# Shaping a minibinder against a Leptospira AcrR family regulator

The binder covers a helical surface of an AcrR family transcriptional regulator from Leptospira, where aliphatic and aromatic side chains lie among serines and a few charged groups. The binder itself is a minibinder of 65 residues.

Target sequence: MARSVTEKVDLVSPLLELFCDYGIDGVSVAMVSKKTGLGKGSIYYFFPSGKPDMVEFVLNNAESNLSEKMFVLTDHKMKGKRGIEEFLNFFVSDKVFLTYIHFLSILVLSKQRIVYLQKINLFYEDMTSKLAKAIAKEGYSHSKAWNIAENVTVSIYGSYLFSCSLSNESYFTNRIKKLNKIVSENLKTKL

Starting binder sequence: MDDIQEFFRRNPRYRGARNAFETYLRVGRLYASSGSSAPFLGAAQEQLRRELRELYREAKAEEAS

Folding the sequences together gives this model.
Amino acid sequence: MARSVTEKVDLVSPLLELFCDYGIDGVSVAMVSKKTGLGKGSIYYFFPSGKPDMVEFVLNNAESNLSEKMFVLTDHKMKGKRGIEEFLNFFVSDKVFLTYIHFLSILVLSKQRIVYLQKINLFYEDMTSKLAKAIAKEGYSHSKAWNIAENVTVSIYGSYLFSCSLSNESYFTNRIKKLNKIVSENLKTKL
Amino acid sequence: MDDIQEFFRRNPRYRGARNAFETYLRVGRLYASSGSSAPFLGAAQEQLRRELRELYREAKAEEAS
């Protein structure tokens, strides 16, 4: 089968890039047309409601990709500490992963946030739950593992917002590295 | 937090800190308007508060030396 036809999945990356560069309100169909090479008719074929459909499409893909990366936290073949270290490393080394996190932050701060806040909250609760499972593998009680996991999740999200506000990308990566060290040392000490 | 906001507001070199303070206020308003149905916003607000207090302490120490 020839690959000359644009498929909807091919539109995730250019849309994500536009939303991250210009914010939700700053993206127009004309910008999408220019970025993708598609005419307006083709864009409305993929996204009948226009920008709202584009935002939901990108969000669904972002959450799917982020959830896939969380597999290291629940992989039965993975030690809990190792899974946490690999997961935290995605925030330092994986540009696609970080771009999806950035997109979620843009949505939270946007005028469209009401539609998406509960879904984004459930995503962070899922992250906390998976972190807690990984911590519990290291011998912590359920309640202690959950408390540590909550602190890790809050530190990631809060530090990211702070870093963006400072326009200082290295602030976030340094915070993640410190967090990884703290988690590694505390998990060792407890066991 | 009023003293921290005023400190960053009146000192041009702290543009990043002013932006961070505005984000703290915005997250707080979002949390309040969403009700407690988005607990991650409340947690994020508290983390931003801690980061701002730490930045303020560092800035005050630097000013005093």

At the start, the binder's helix 2 meets target residues L109, R113, F162 and S165. Its helix 3 runs from the target's L117 and N121, past Y157, to F162 and R175. All structures, and whether each change helps or harms binding, are computed predictions that no experiment has checked.

## Helix 2 and the start of helix 3

What does V27→Y do in the binder's helix 2?

Result: The design is far superior by the score and becomes the running best. Valine only grazes the target's L109 and L161, whereas tyrosine rests against V108 and L161. The larger ring probably reaches a hydrophobic patch that valine leaves mostly uncovered. Elsewhere, binder N19 gains a hydrogen bond to the backbone of target S165.

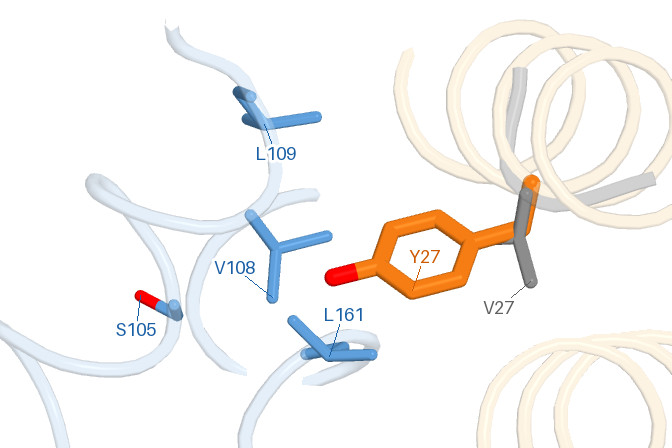
V27→Y beside target S105, V108, L109 and L161, with the old side chain in gray, the new one in orange and target residues in blue. Here and below, any dashes link polar atoms that lie close in one sampled model; the description keeps to bonds found in a majority of the models.

With Y27 in place, how does S37→D + F40→V + L41→I + L52→Y fare?

Result: The predicted effect is strongly negative, and the running best stands. Beforehand, binder F40 nestles among target V108, L117, I120, N121, Y124 and Y157. Binder L41 lies against target L117, binder L52 meets target F162, and the loop residue S37 makes only glancing contact. The new design cannot be placed reliably on the target. Losing the F40 ring is a plausible cause, but the four replacements cannot be separated.

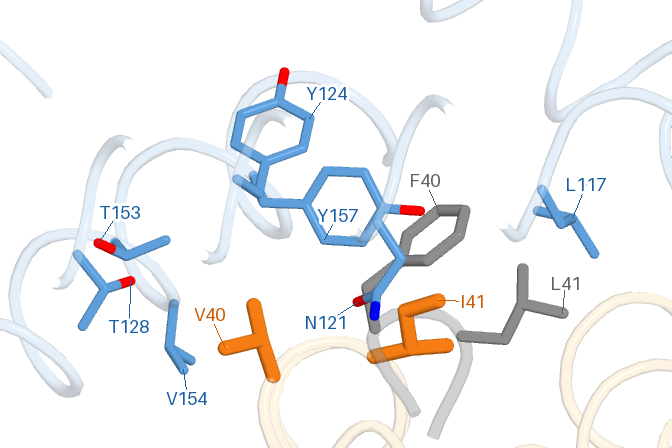
F40→V and L41→I with target L117, N121, Y124, V154 and Y157.

What follows from N19→L in helix 2?

Result: By the score, this design is far inferior to the running best. Asparagine sits against target S165 and hydrogen-bonds to its backbone, while leucine hardly reaches it. The two side chains are similar in size, so the loss likely reflects the missing polar amide.

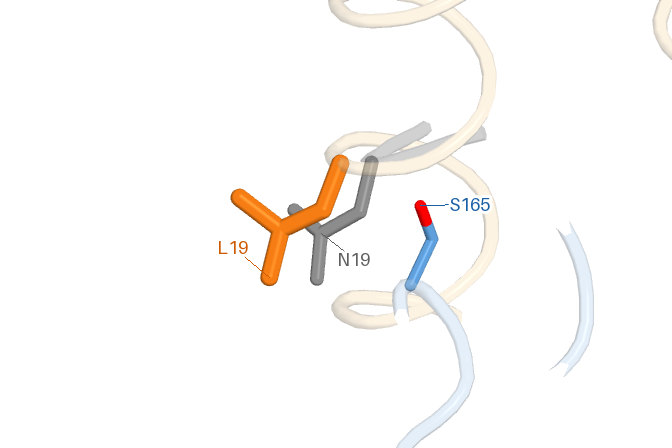
N19→L next to target S165.

How does L41→R, early in helix 3, compare?

Result: It has a large negative predicted effect, so L41 stays. Leucine makes a nonpolar contact with target L117, and with arginine no dependable binding arrangement emerges. A long, charged side chain probably suits this hydrophobic spot poorly.

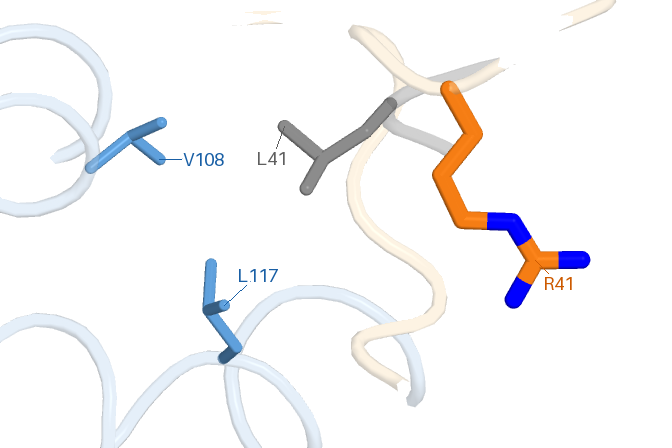
L41→R overlaid on the earlier design's pose, with target V108 and L117.

What about F40→N + A43→M + E54→D + L55→N, all in helix 3?

Result: The combination is far inferior by the score and is dropped. In the running best, F40 occupies its largely hydrophobic pocket and A43 touches target V154. Binder E54 just brushes target R175, as binder L55 does target F162 and L166. The modelled complex is too uncertain to show new contacts. A small polar residue at position 40 may be costly, though any of the other replacements could contribute.

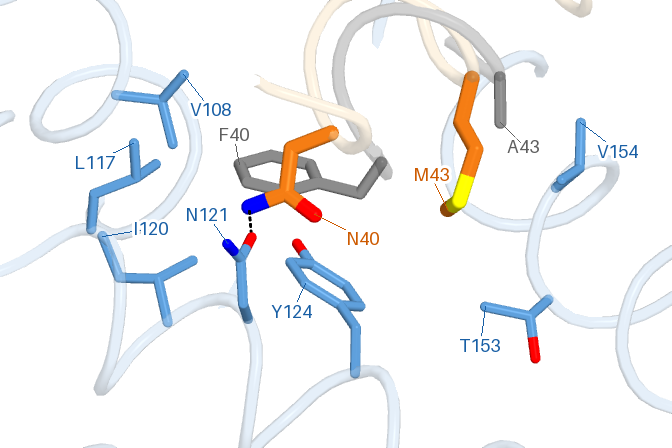
F40→N and A43→M among target V108, L117, I120, N121, Y124 and V154.

What is the effect of L41→K?

Result: The predicted effect is strongly negative, and leucine is again retained. Like arginine, lysine leaves the binder without a trustworthy position. Together, these two single replacements suggest that the contact with target L117 does not tolerate a positive charge.

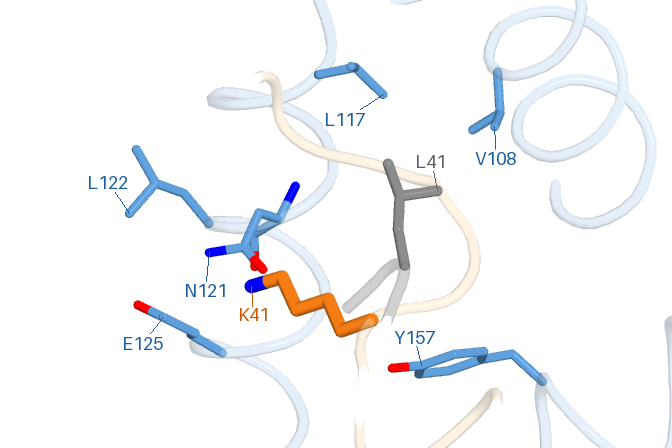
L41→K overlaid on the earlier design's pose, with target V108, L117, N121, L122, E125 and Y157.

## The middle of helix 3

What happens with E51→L?

Result: This design is superior by the score, and L51 joins Y27 in the running best. Glutamate lies against target F162, hydrogen-bonds to Y171 and forms a salt bridge with R175. Leucine keeps only the F162 contact, and binder A43 also loses its packing against target V154. One reading is that the polar bonds do not repay the cost of stripping water from a charge beside an aromatic ring.

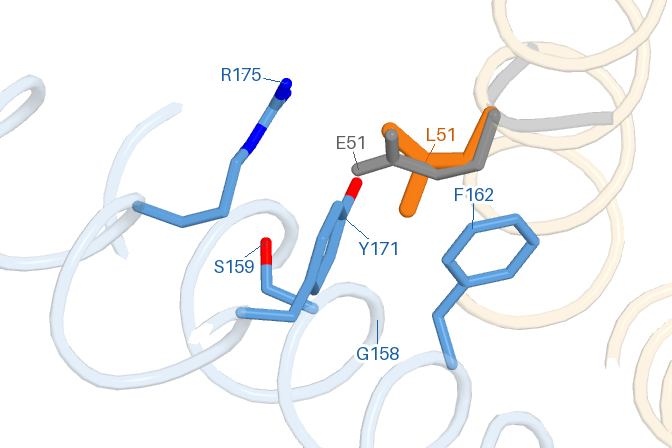
E51→L with target G158, S159, F162, Y171 and R175.

Where does A43→L + A44→I + Q47→Y + R53→I lead?

Result: The predicted effect is positive, and all four replacements pass into the running best. Tyrosine at 47 keeps glutamine's contacts with target V154 and G158, adds S155 and S159, and hydrogen-bonds to R175. Binder L43 reaches target E150, where alanine only skimmed V154. Position 44 still meets target Y157, and position 53 has no lasting contact before or after.

Nearby packing shifts too: binder Y27 gains target L109, binder L48 trades target L161 for G158, and binder F40 loses target Y157. Larger side chains may cover this stretch of glycine and serines more fully, but no single replacement can take the credit.

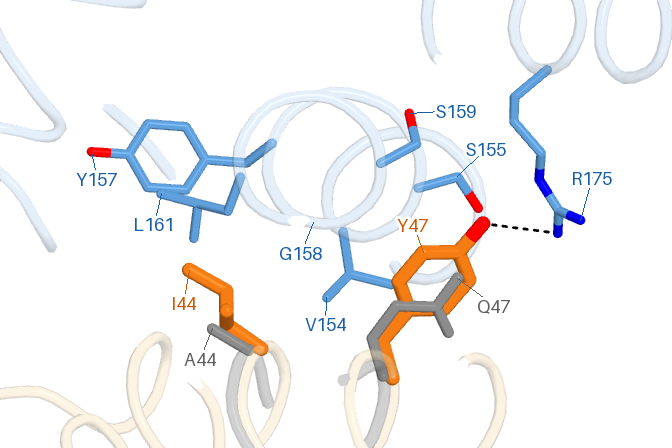
Q47→Y and A44→I against target V154, S155, Y157, G158, S159, L161 and R175.

## Around the target's V108 and L109

What does F40→W change?

Result: The score is about level, so F40 remains. Tryptophan keeps the contacts with target V108, I120, N121 and Y124, though not L117, and still offers a hydrogen bond to N121. The backbone of binder S37 gains another to that same residue. The pocket appears to accept either large aromatic ring.

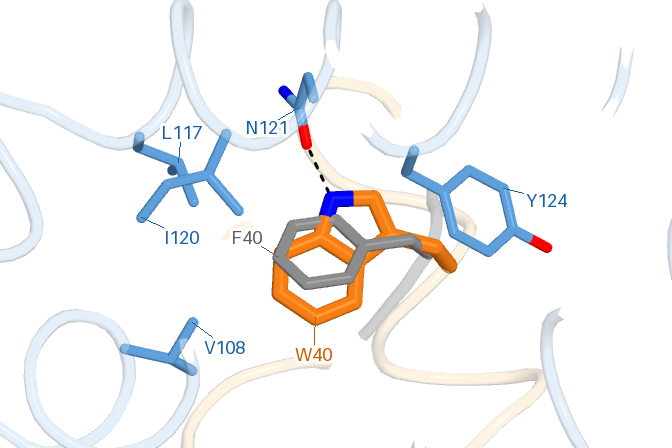
F40→W among target V108, L117, I120, N121 and Y124.

How does the design respond to R26→Q in helix 2?

Result: The predicted effect is roughly neutral, and R26 is kept. Arginine lies along target L109 and hydrogen-bonds to its backbone, whereas glutamine scarcely meets it. Binder L43 also loses target E150. These contacts apparently add little overall.

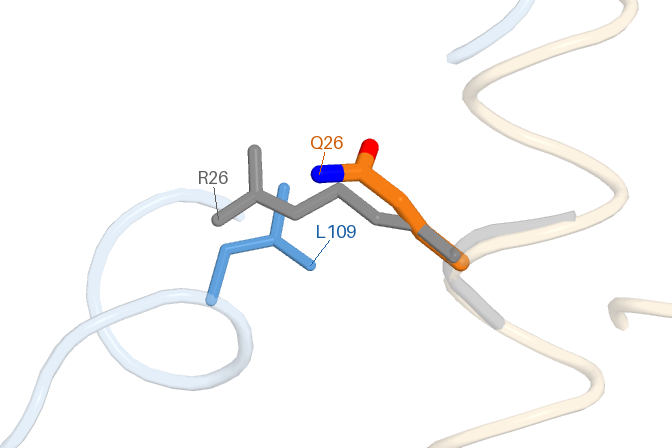
R26→Q beside target L109.

## Across both helices and their connecting loop

What comes of G16→Y + N19→T + S37→L + L51→E?

Result: The design is inferior by the score and is set aside. Binder Y16 and L37 turn faint contacts into packing against target L166 and Q118, respectively, and binder A38 gains target N121. Threonine at 19 still touches target S165 but lacks the hydrogen bond to its backbone. Glutamate at 51 recovers its bonds to target Y171 and R175, while binder E54 loses a salt bridge to R175 and binder L48 loses target G158. The decline agrees with the earlier single replacements at 19 and 51, although neither is isolated here.

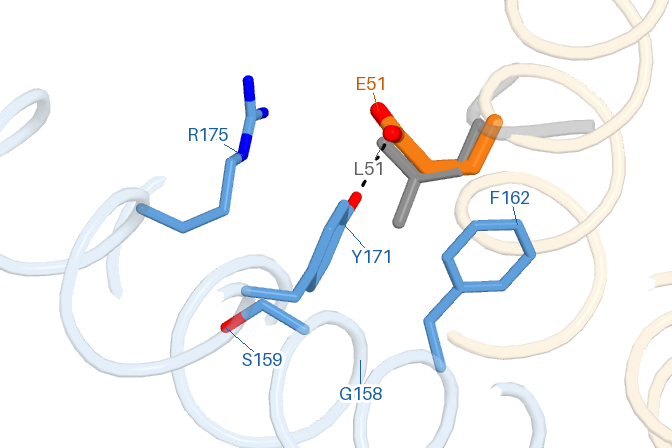
L51→E with target G158, S159, F162, Y171 and R175.

How does I44→K in helix 3 turn out?

Result: Its predicted effect is large and negative, leaving the running best unchanged. Isoleucine rests on target Y157, as alanine did earlier, but the lysine design has no reliable placement. Burying a charge against that ring is probably unfavorable.

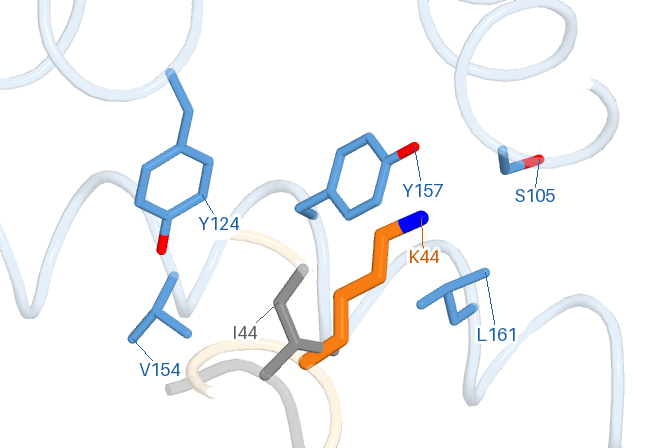
I44→K overlaid on the earlier design's pose, with target S105, Y124, V154, Y157 and L161.

What does L30→Y + A38→D + I44→M + Y47→V bring?

Result: By the score it is far inferior, and none of it is carried forward. In the running best, L30, A38 and I44 meet target R113, L117 and Y157, respectively, while Y47 spreads over the surface around target G158. The prediction is too unsure to say what takes the place of those contacts. Removing the Y47 ring and putting a charge beside target L117 are both possible causes.

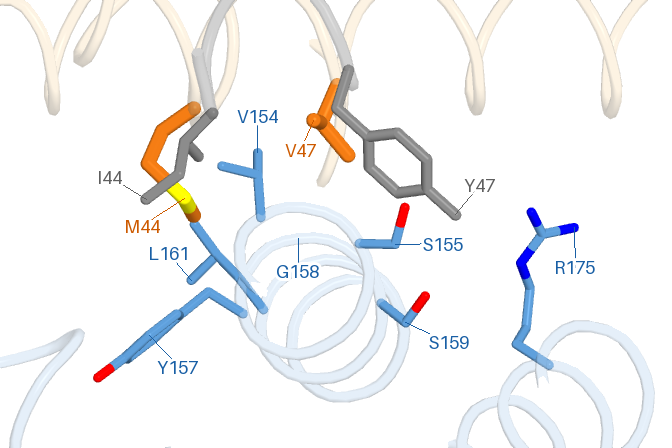
Y47→V and I44→M with target V154, S155, Y157, G158, S159, L161 and R175.

## Helix 2 near the target's R113

How does N11→Y + Y27→V + L30→A + Q45→A compare?

Result: There is little net change by the score, and the running best holds. Binder positions 11 and 45 make no persistent target contact in either form. Valine at 27 gives up tyrosine's close fit with target V108, L109 and L161. Alanine at 30 still touches target R113, to which binder S33 gains a hydrogen bond. Given the earlier large gain from Y27, the contacts do not readily explain this tie. The accompanying replacements may compensate, or the remodelled helix 3 may make Y27 less important.

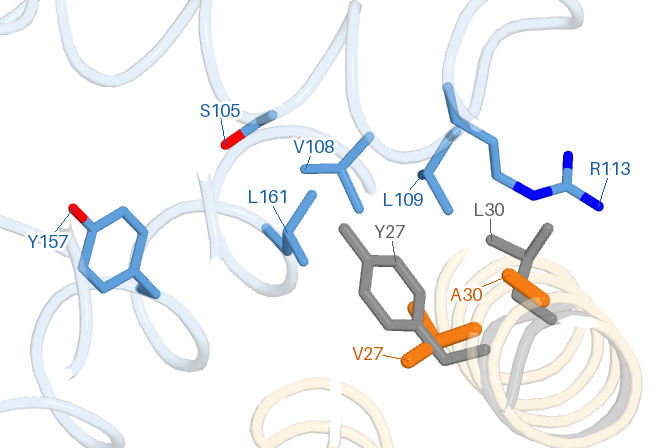
Y27→V and L30→A with target V108, L109, R113, Y157 and L161.

What does S33→E do in helix 2?

Result: The predicted effect is essentially neutral, so S33 stays. Serine has no steady partner in the running best, while glutamate forms a salt bridge with target R113. Binder Y27 also exchanges target L109 for Y157. Water competes for charged groups, which may be why the new pair yields no clear gain.

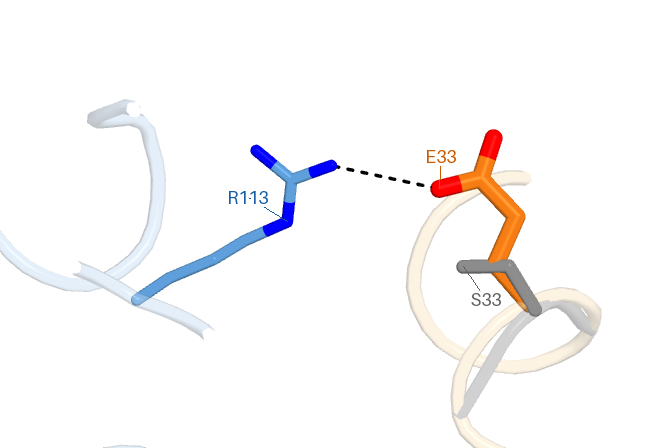
S33→E next to target R113.

## The whole interface

The best design overall carries V27→Y + A43→L + A44→I + Q47→Y + E51→L + R53→I. It is far superior to the start by the score, and its interface is predicted with confidence.

Final binder sequence: MDDIQEFFRRNPRYRGARNAFETYLRYGRLYASSGSSAPFLGLIQEYLRRLLIELYREAKAEEAS

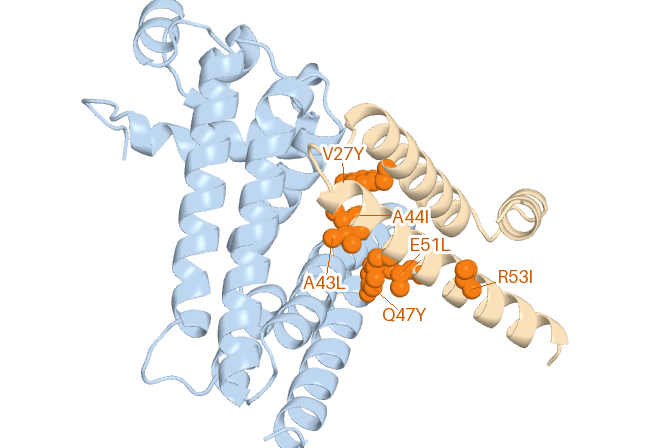
The whole final complex, with the target in pale blue, the binder in pale orange and side chains that differ from the start as orange spheres.

The predictions favor a mostly hydrophobic face on helix 3: a large aromatic at 40 near target I120 and Y124, leucine at 41 against target L117, a nonpolar residue at 44 on target Y157, and leucine over glutamate at 51 beside target F162. Tyrosine at 47, across target G158, is favored as part of a group. On helix 2, they favor asparagine at 19 to hydrogen-bond with target S165, and tyrosine at 27 against target V108 and L161, although its benefit depends on the rest of the design.

They argue against positive charge at 41 or 44, leucine at 19 and, less certainly, small side chains at 40 or 47. An added salt bridge is not enough on its own to improve predicted binding.